# Editing a minibinder against a Rhodospirillaceae superoxide dismutase

The target is superoxide dismutase from a Rhodospirillaceae bacterium.

Target sequence: MKILAISKRPPGATADRLAALAVDEAARVWALQCEGTIREIYFCAERPAAVVILECADGDEARDILATLPMVEAGVLDFDILPLQPFDHYERLFRDEFKR

Starting binder: SNYFFRLLRRGEIEHALQHFLQQLALVMRTLQREEGATDAELARAARRLARAALAEFLREDPSPAAREAARRFEERFERFVEIIYER

Every structure and binding effect below, however plausible, is computed and has not been measured.

## The helices facing target Trp30

Mutant 1, p.Phe80Tyr with p.Ile84Val, vs. the incumbent (the best design so far, here the starting binder): predicted to be much weaker. In binder helix 4, Phe80 rests against target Trp30, and Ile84 against target Ala27 and Trp30. The mutant has no reliable placement on the target. An added hydroxyl or a missing methyl may spoil a close nonpolar fit. Neither edit is kept.

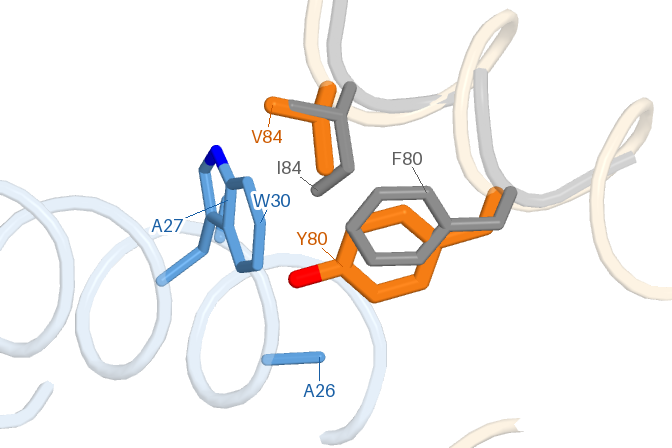
Binder edits p.Phe80Tyr and p.Ile84Val beside target Ala26, Ala27 and Trp30, with old side chains gray, new ones orange and target residues blue. In every panel, a dashed line is a polar contact in that particular model; only those that persist from model to model count as bonds in the text.

Under p.Met28Leu and p.Tyr85Asp, the predicted affinity falls steeply, so both are dropped. Binder Met28, in helix 2, lies against target Cys34, while binder Tyr85 hydrogen-bonds to target Trp30. The new complex is too uncertain to read. Aspartate may be too short to replace the tyrosine, but the leucine could also contribute.

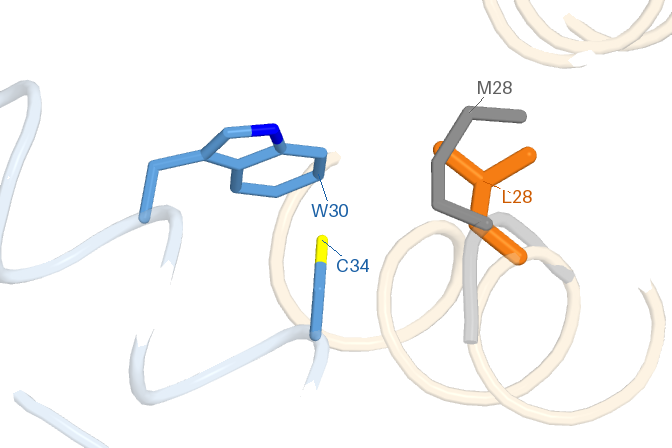
Binder edit p.Met28Leu with target Trp30 and Cys34.

The interaction made by the p.Gln18Arg, p.Leu24Ala mutant is modelled to lose much of the incumbent's strength. In helix 2, binder Gln18 hydrogen-bonds to the backbone of target Ile41 and leans on Tyr42, both strand residues, while binder Leu24 meets target Trp30. No dependable arrangement emerges for the mutant. Arginine may not reproduce the amide's geometry, and alanine offers the indole ring little surface.

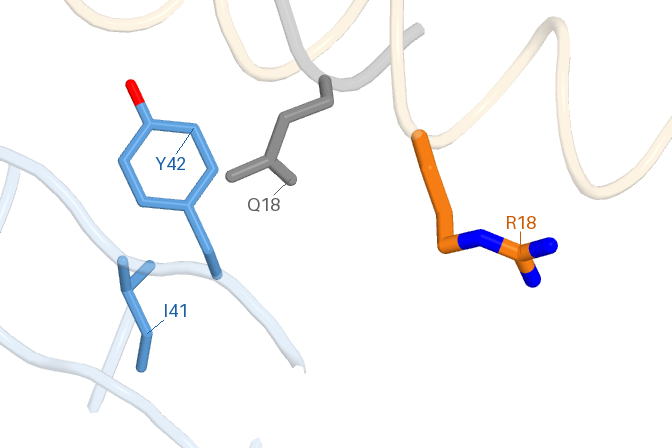
Binder edit p.Gln18Arg with target Ile41 and Tyr42.

Combining p.Ala25Phe and p.Phe80Glu in the binder is expected to lower affinity greatly, and the incumbent stays. Binder Ala25, in helix 2, nestles among target Trp30, Gln33 and Cys34. The mutant cannot be docked with confidence. A phenyl ring could crowd that spot, while glutamate puts a charge where Phe80 meets the tryptophan.

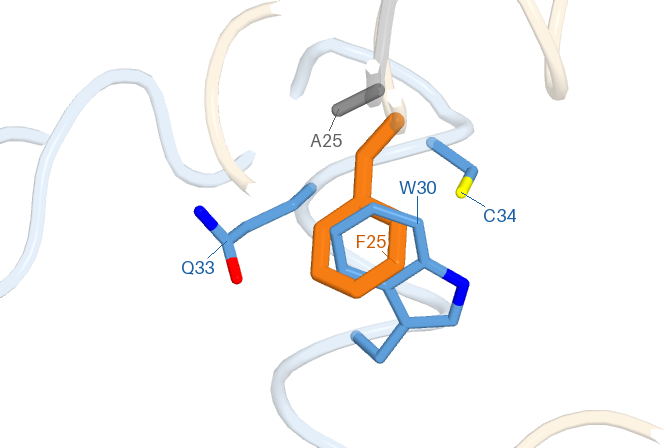
Binder edit p.Ala25Phe with target Trp30, Gln33 and Cys34, the mutant overlaid on the earlier design's pose.

Mutant 5, p.Ala25Gly with p.Ile83Ser, vs. the incumbent: weaker in the prediction. Binder Gly25 only grazes the target residues that alanine fits against. In helix 4, Ser83 gives up the light touch of Ile83 on target Val23. Both edits remove nonpolar surface, and glycine also tends to loosen a helix, so either could account for the loss.

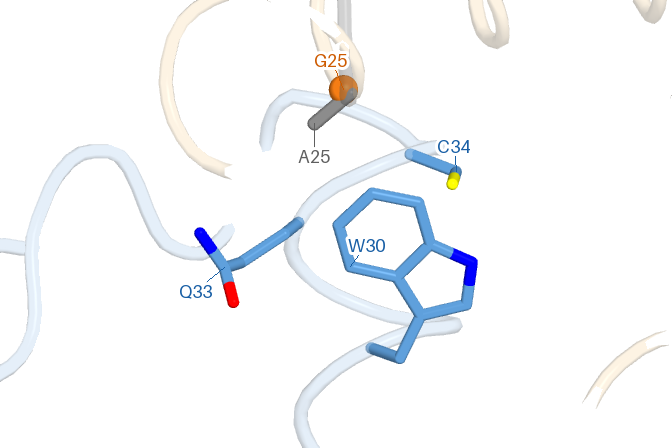
Binder edit p.Ala25Gly with target Trp30, Gln33 and Cys34.

Under p.Phe80Arg and p.Tyr85Arg, computed affinity moves far downward. Both of these binder aromatics engage target Trp30, and without them the binding geometry is unresolved. Arginine can stack on tryptophan in other settings, but these flexible, charged chains appear to be poor substitutes for the rings.

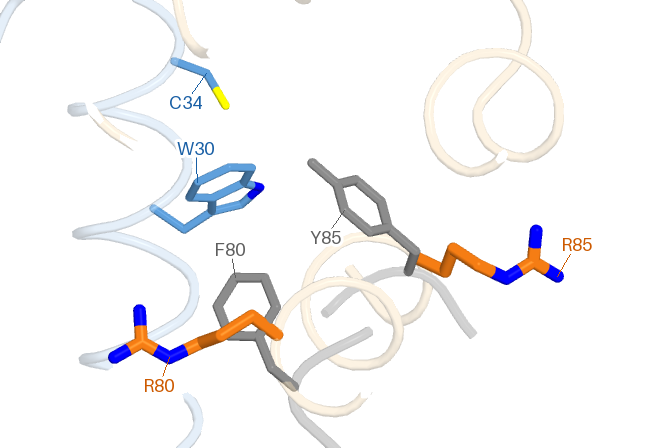
Binder edits p.Phe80Arg and p.Tyr85Arg with target Trp30 and Cys34.

The p.Leu21Val, p.Ala25Val mutant is predicted to lose considerable strength against the incumbent. Binder Leu21 and Ala25 sit a turn apart in helix 2, both against target Trp30, and the mutant finds no convincing placement. Valine shortens one side chain and widens the other, and its branch next to the backbone suits helices less well. Staying hydrophobic is apparently not enough.

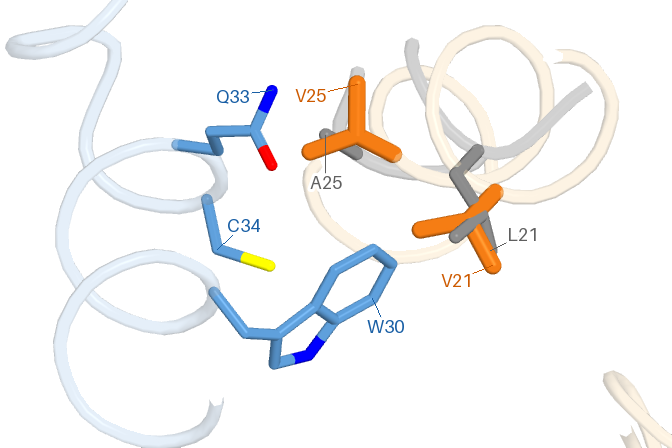
Binder edits p.Leu21Val and p.Ala25Val with target Trp30, Gln33 and Cys34.

## The target strand and the edges of the site

Introducing p.Gln18Phe and p.Gln22Phe is expected to lower affinity, and neither is retained. Binder Phe18 still lies against target Tyr42 but cannot make the glutamine's hydrogen bond to the Ile41 backbone. In helix 2, Phe22 trades the hydrogen bond from Gln22 to target Tyr42 for contact with target Glu40. Binder Ala25 also slips from target Cys34. The strand seems to favor polar partners over added bulk.

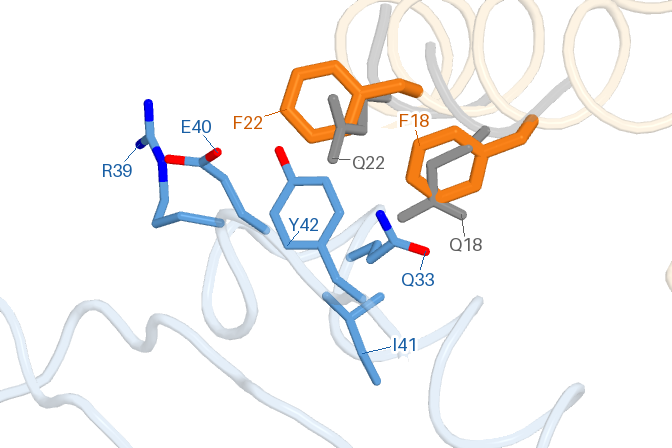
Binder edits p.Gln18Phe and p.Gln22Phe with target Gln33, Arg39, Glu40, Ile41 and Tyr42.

Mutant 9, p.Gln32Phe with p.Ile83Arg, vs. the incumbent: computed to be far weaker. Binder Gln32, in helix 2, only brushes target Cys34, as binder Ile83 does target Val23. Yet the mutant has no trustworthy docking. Such faint contacts do not explain so large a loss, though the larger replacements might obstruct the approach.

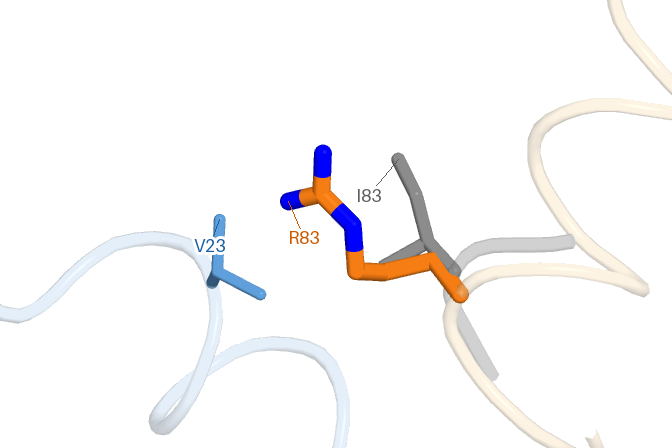
Binder edit p.Ile83Arg with target Val23.

## Helix 2 along target Trp30 and Cys34

Under p.Leu24Ser alone, the binder's predicted affinity moves downward, so leucine stays. Binder Leu24 covers part of target Trp30, whereas the serine mutant cannot be placed with any certainty. This edit isolates the position and suggests that a small polar group cannot replace leucine's nonpolar contact with the indole.

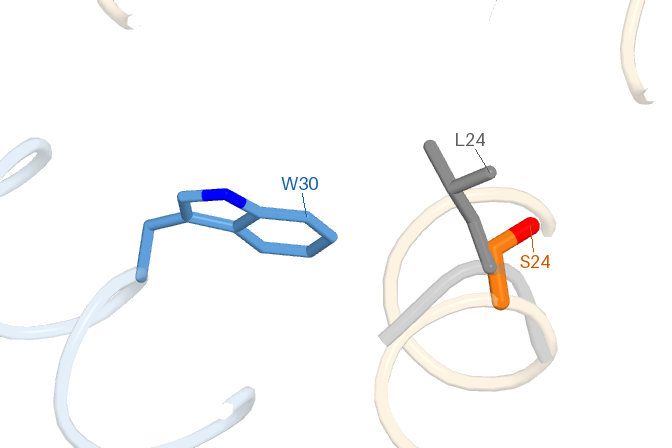
Binder edit p.Leu24Ser with target Trp30.

The interaction made by the p.Leu24Ile, p.Arg87His mutant loses modelled strength against the incumbent. Binder Ile24 hardly reaches target Trp30, although binder Met28 now meets that ring. At the binder's C-terminus, His87 forfeits the salt bridge from Arg87 to target Asp24. Binder Gln22 loses its hydrogen bond to target Tyr42, and binder Arg29 is no longer near the like-charged target Arg39. Leucine's shape may matter as well as its hydrophobicity, but the paired edit leaves that open.

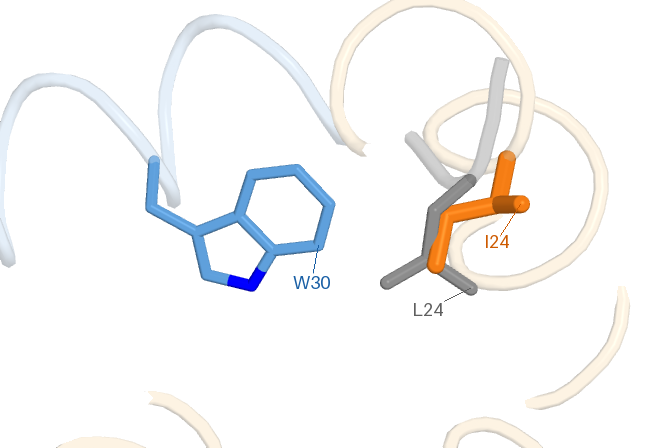
Binder edit p.Leu24Ile with target Trp30.

Making p.Met28Ile and p.Ile83Val in the binder is expected to raise affinity, and this mutant becomes the incumbent. Binder Ile28 rests on target Cys34 as methionine did, and binder Val83 skims target Val23 as isoleucine did. The unchanged contacts do not explain the gain. A less flexible side chain at position 28 might help, but neither edit can be credited alone.

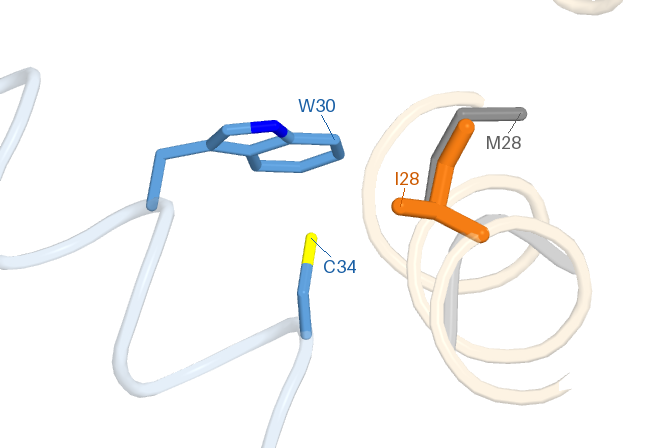
Binder edit p.Met28Ile with target Trp30 and Cys34.

Mutant 13, p.Ala25Leu, vs. the new incumbent: predicted to be weaker. Binder Leu25 keeps alanine's partners, target Trp30, Gln33 and Cys34. Binder Arg29, however, leaves target Glu35 and hydrogen-bonds instead to the backbones of target Gln33 and Cys34. The extra bulk probably shifts how helix 2 is seated, and alanine is retained.

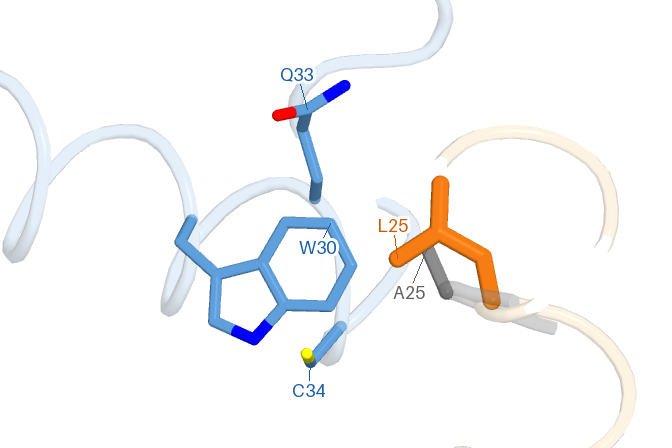
Binder edit p.Ala25Leu with target Trp30, Gln33 and Cys34.

Under p.Ala25Gly and p.Phe80Tyr, modelled affinity drops sharply, and both are discarded. Binder Ala25 and Phe80 each touch target Trp30, and the mutant's position on the target is left unclear. Each edit has already appeared in a losing pair. With the leucine result, this suggests that position 25 needs a methyl group and has little room for more.

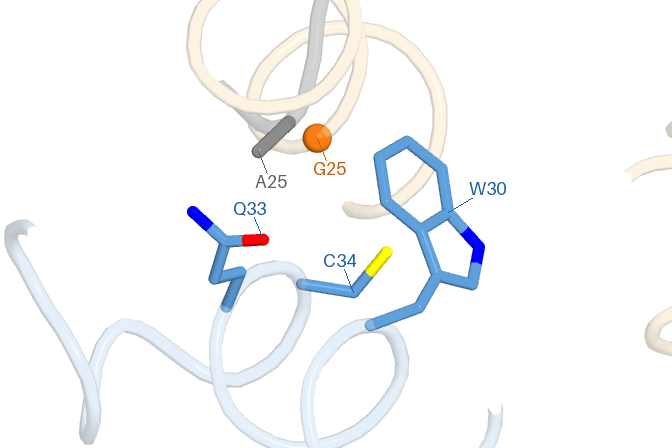
Binder edit p.Ala25Gly with target Trp30, Gln33 and Cys34.

## The end of the target helix and neighboring patches

The interaction made by the p.Arg29Gly mutant gains predicted strength, and it takes over as the incumbent. Binder Arg29, in helix 2, lies against target Cys34 and Glu35 and hydrogen-bonds to the Glu35 backbone, but it also sits near the positive charge of target Arg39. Gly29 only grazes Cys34, while binder Arg33 gains a hydrogen bond to the Cys34 backbone. Relief of repulsion, and perhaps of crowding, seems to outweigh the lost contacts.

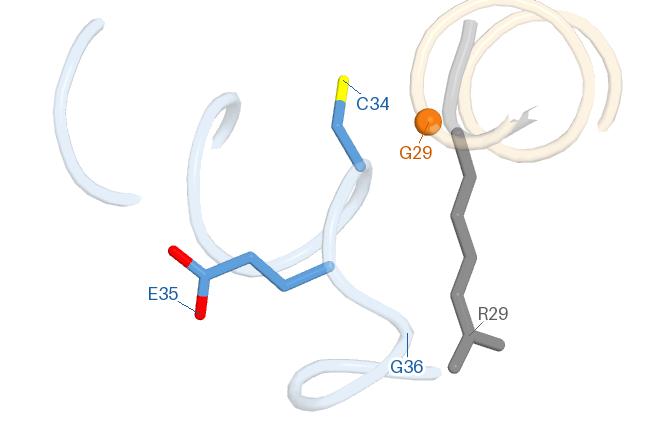
Binder edit p.Arg29Gly with target Cys34, Glu35 and Gly36.

Adding p.Gln22Ile and p.Ala25Trp to the binder is expected to cut affinity severely, so the incumbent stands. No credible complex is obtained. Isoleucine cannot supply the hydrogen bond from binder Gln22 to target Tyr42, and tryptophan is probably far too large for the niche formed by target Trp30, Gln33 and Cys34.

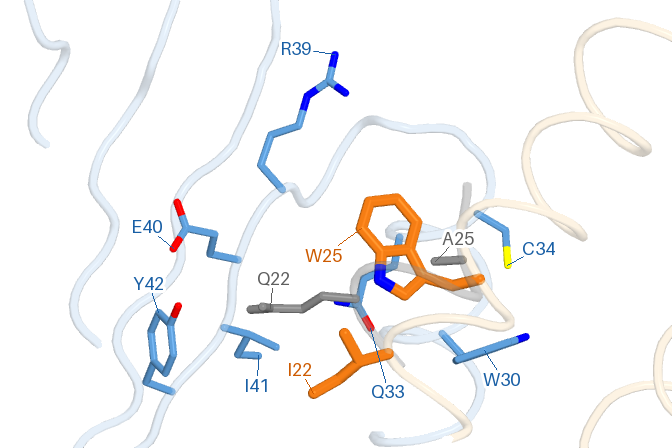
Binder edits p.Gln22Ile and p.Ala25Trp with target Trp30, Gln33, Cys34 and Arg39 through Tyr42.

Mutant 17, p.Arg33Glu with p.Phe80Thr, vs. the incumbent: much weaker by prediction. Binder Arg33, in helix 2, hydrogen-bonds to the target Cys34 backbone and Phe80 lies on target Trp30, but neither replacement keeps a lasting contact. Binder Gln18 also comes off target Tyr42, and binder Ile84 off target Ala27. Glutamate cannot donate to a backbone carbonyl and may be repelled by target Glu35, while threonine probably lacks the ring's reach.

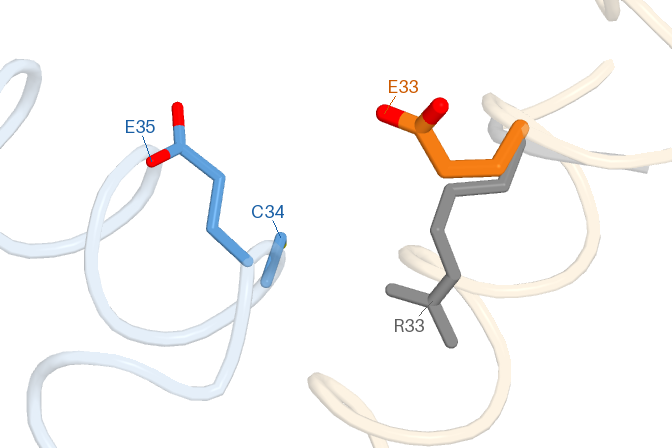
Binder edit p.Arg33Glu with target Cys34 and Glu35.

Under p.Leu21Val and p.Ile28Gln, the computed affinity moves a long way downward, and neither edit is kept. Binder Val21 still meets target Trp30, while Gln28 lies on that ring instead of on target Cys34. Binder Gln22 gains contact with target Glu40, but binder Ile84 loses target Ala27. A polar amide may suit this nonpolar patch poorly, although valine at position 21 has now featured in two large losses.

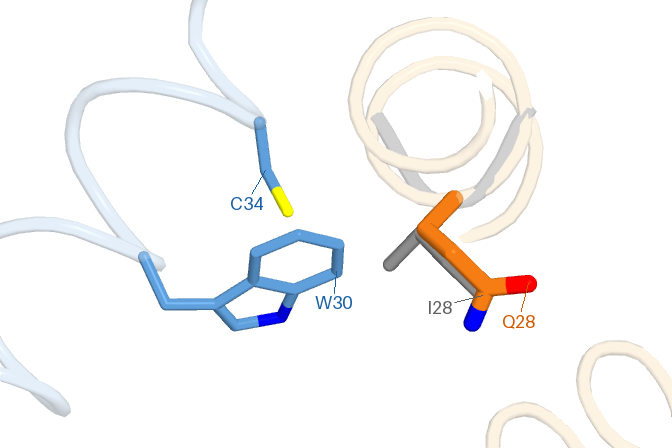
Binder edit p.Ile28Gln with target Trp30 and Cys34.

The interaction made by the p.Leu26Pro, p.Arg87Met mutant is predicted to gain strength over the incumbent, and both edits are kept. In helix 2, binder Leu26 only brushes target Arg39, and Pro26 has no persistent target contact. Nor does binder Met87, which gives up the salt bridge to target Asp24. Binder Gln22 gains contact with target Glu40. These changes explain little, since that contact also appears in the previous mutant. Proline might bend the helix into a better fit, but the two edits are not separated.

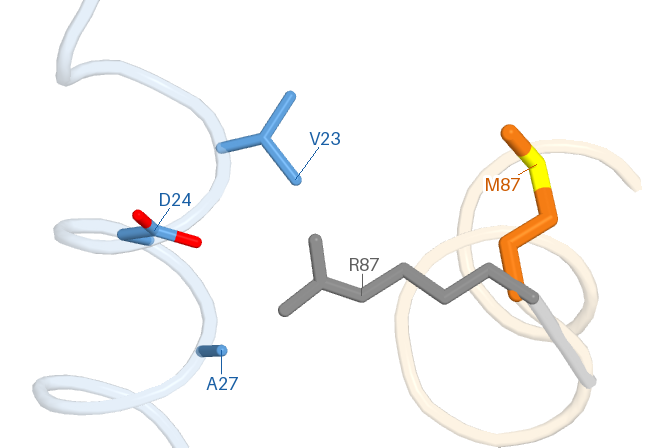
Binder edit p.Arg87Met with target Val23, Asp24 and Ala27.

## What the target wants from a binder

The best design overall carries p.Leu26Pro, p.Met28Ile, p.Arg29Gly, p.Ile83Val and p.Arg87Met. It is predicted to bind much more strongly than the starting binder, with a confidently modelled interface.

Final binder: SNYFFRLLRRGEIEHALQHFLQQLAPVIGTLQREEGATDAELARAARRLARAALAEFLREDPSPAAREAARRFEERFERFVEVIYEM

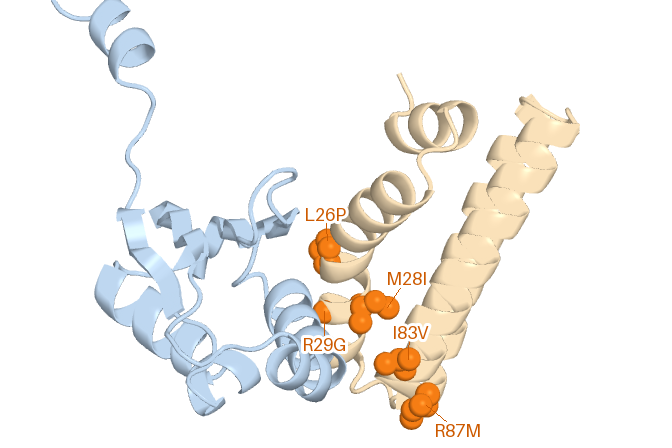
The whole final complex, with the target pale blue, the binder pale orange and side chains that differ from the start as orange spheres.

The predictions favor a close nonpolar fit around target Trp30. Binder Leu21, Leu24, Ala25 and Ile28 supply it from helix 2, and Phe80 and Ile84 from helix 4, with Tyr85 adding a hydrogen bond. Ile28 also covers target Cys34, and Val83 now rests on target Val23. Single edits support leucine over serine at binder position 24 and alanine over leucine at position 25. The other preferences around the ring rest on paired edits and are less certain.

Beyond that patch, the predictions favor hydrogen-bonding side chains: binder Gln18 for the target Ile41 backbone, Gln22 for target Tyr42, and Arg33 for the target Cys34 backbone. Binder position 29 does better as glycine than as an arginine near target Arg39, and the salt bridge to target Asp24 appears dispensable.

The designs that fare worse in the predictions suggest avoiding any change of size at binder position 25, shorter or more polar side chains around target Trp30, and hydrophobic replacements for the glutamines that face the target strand.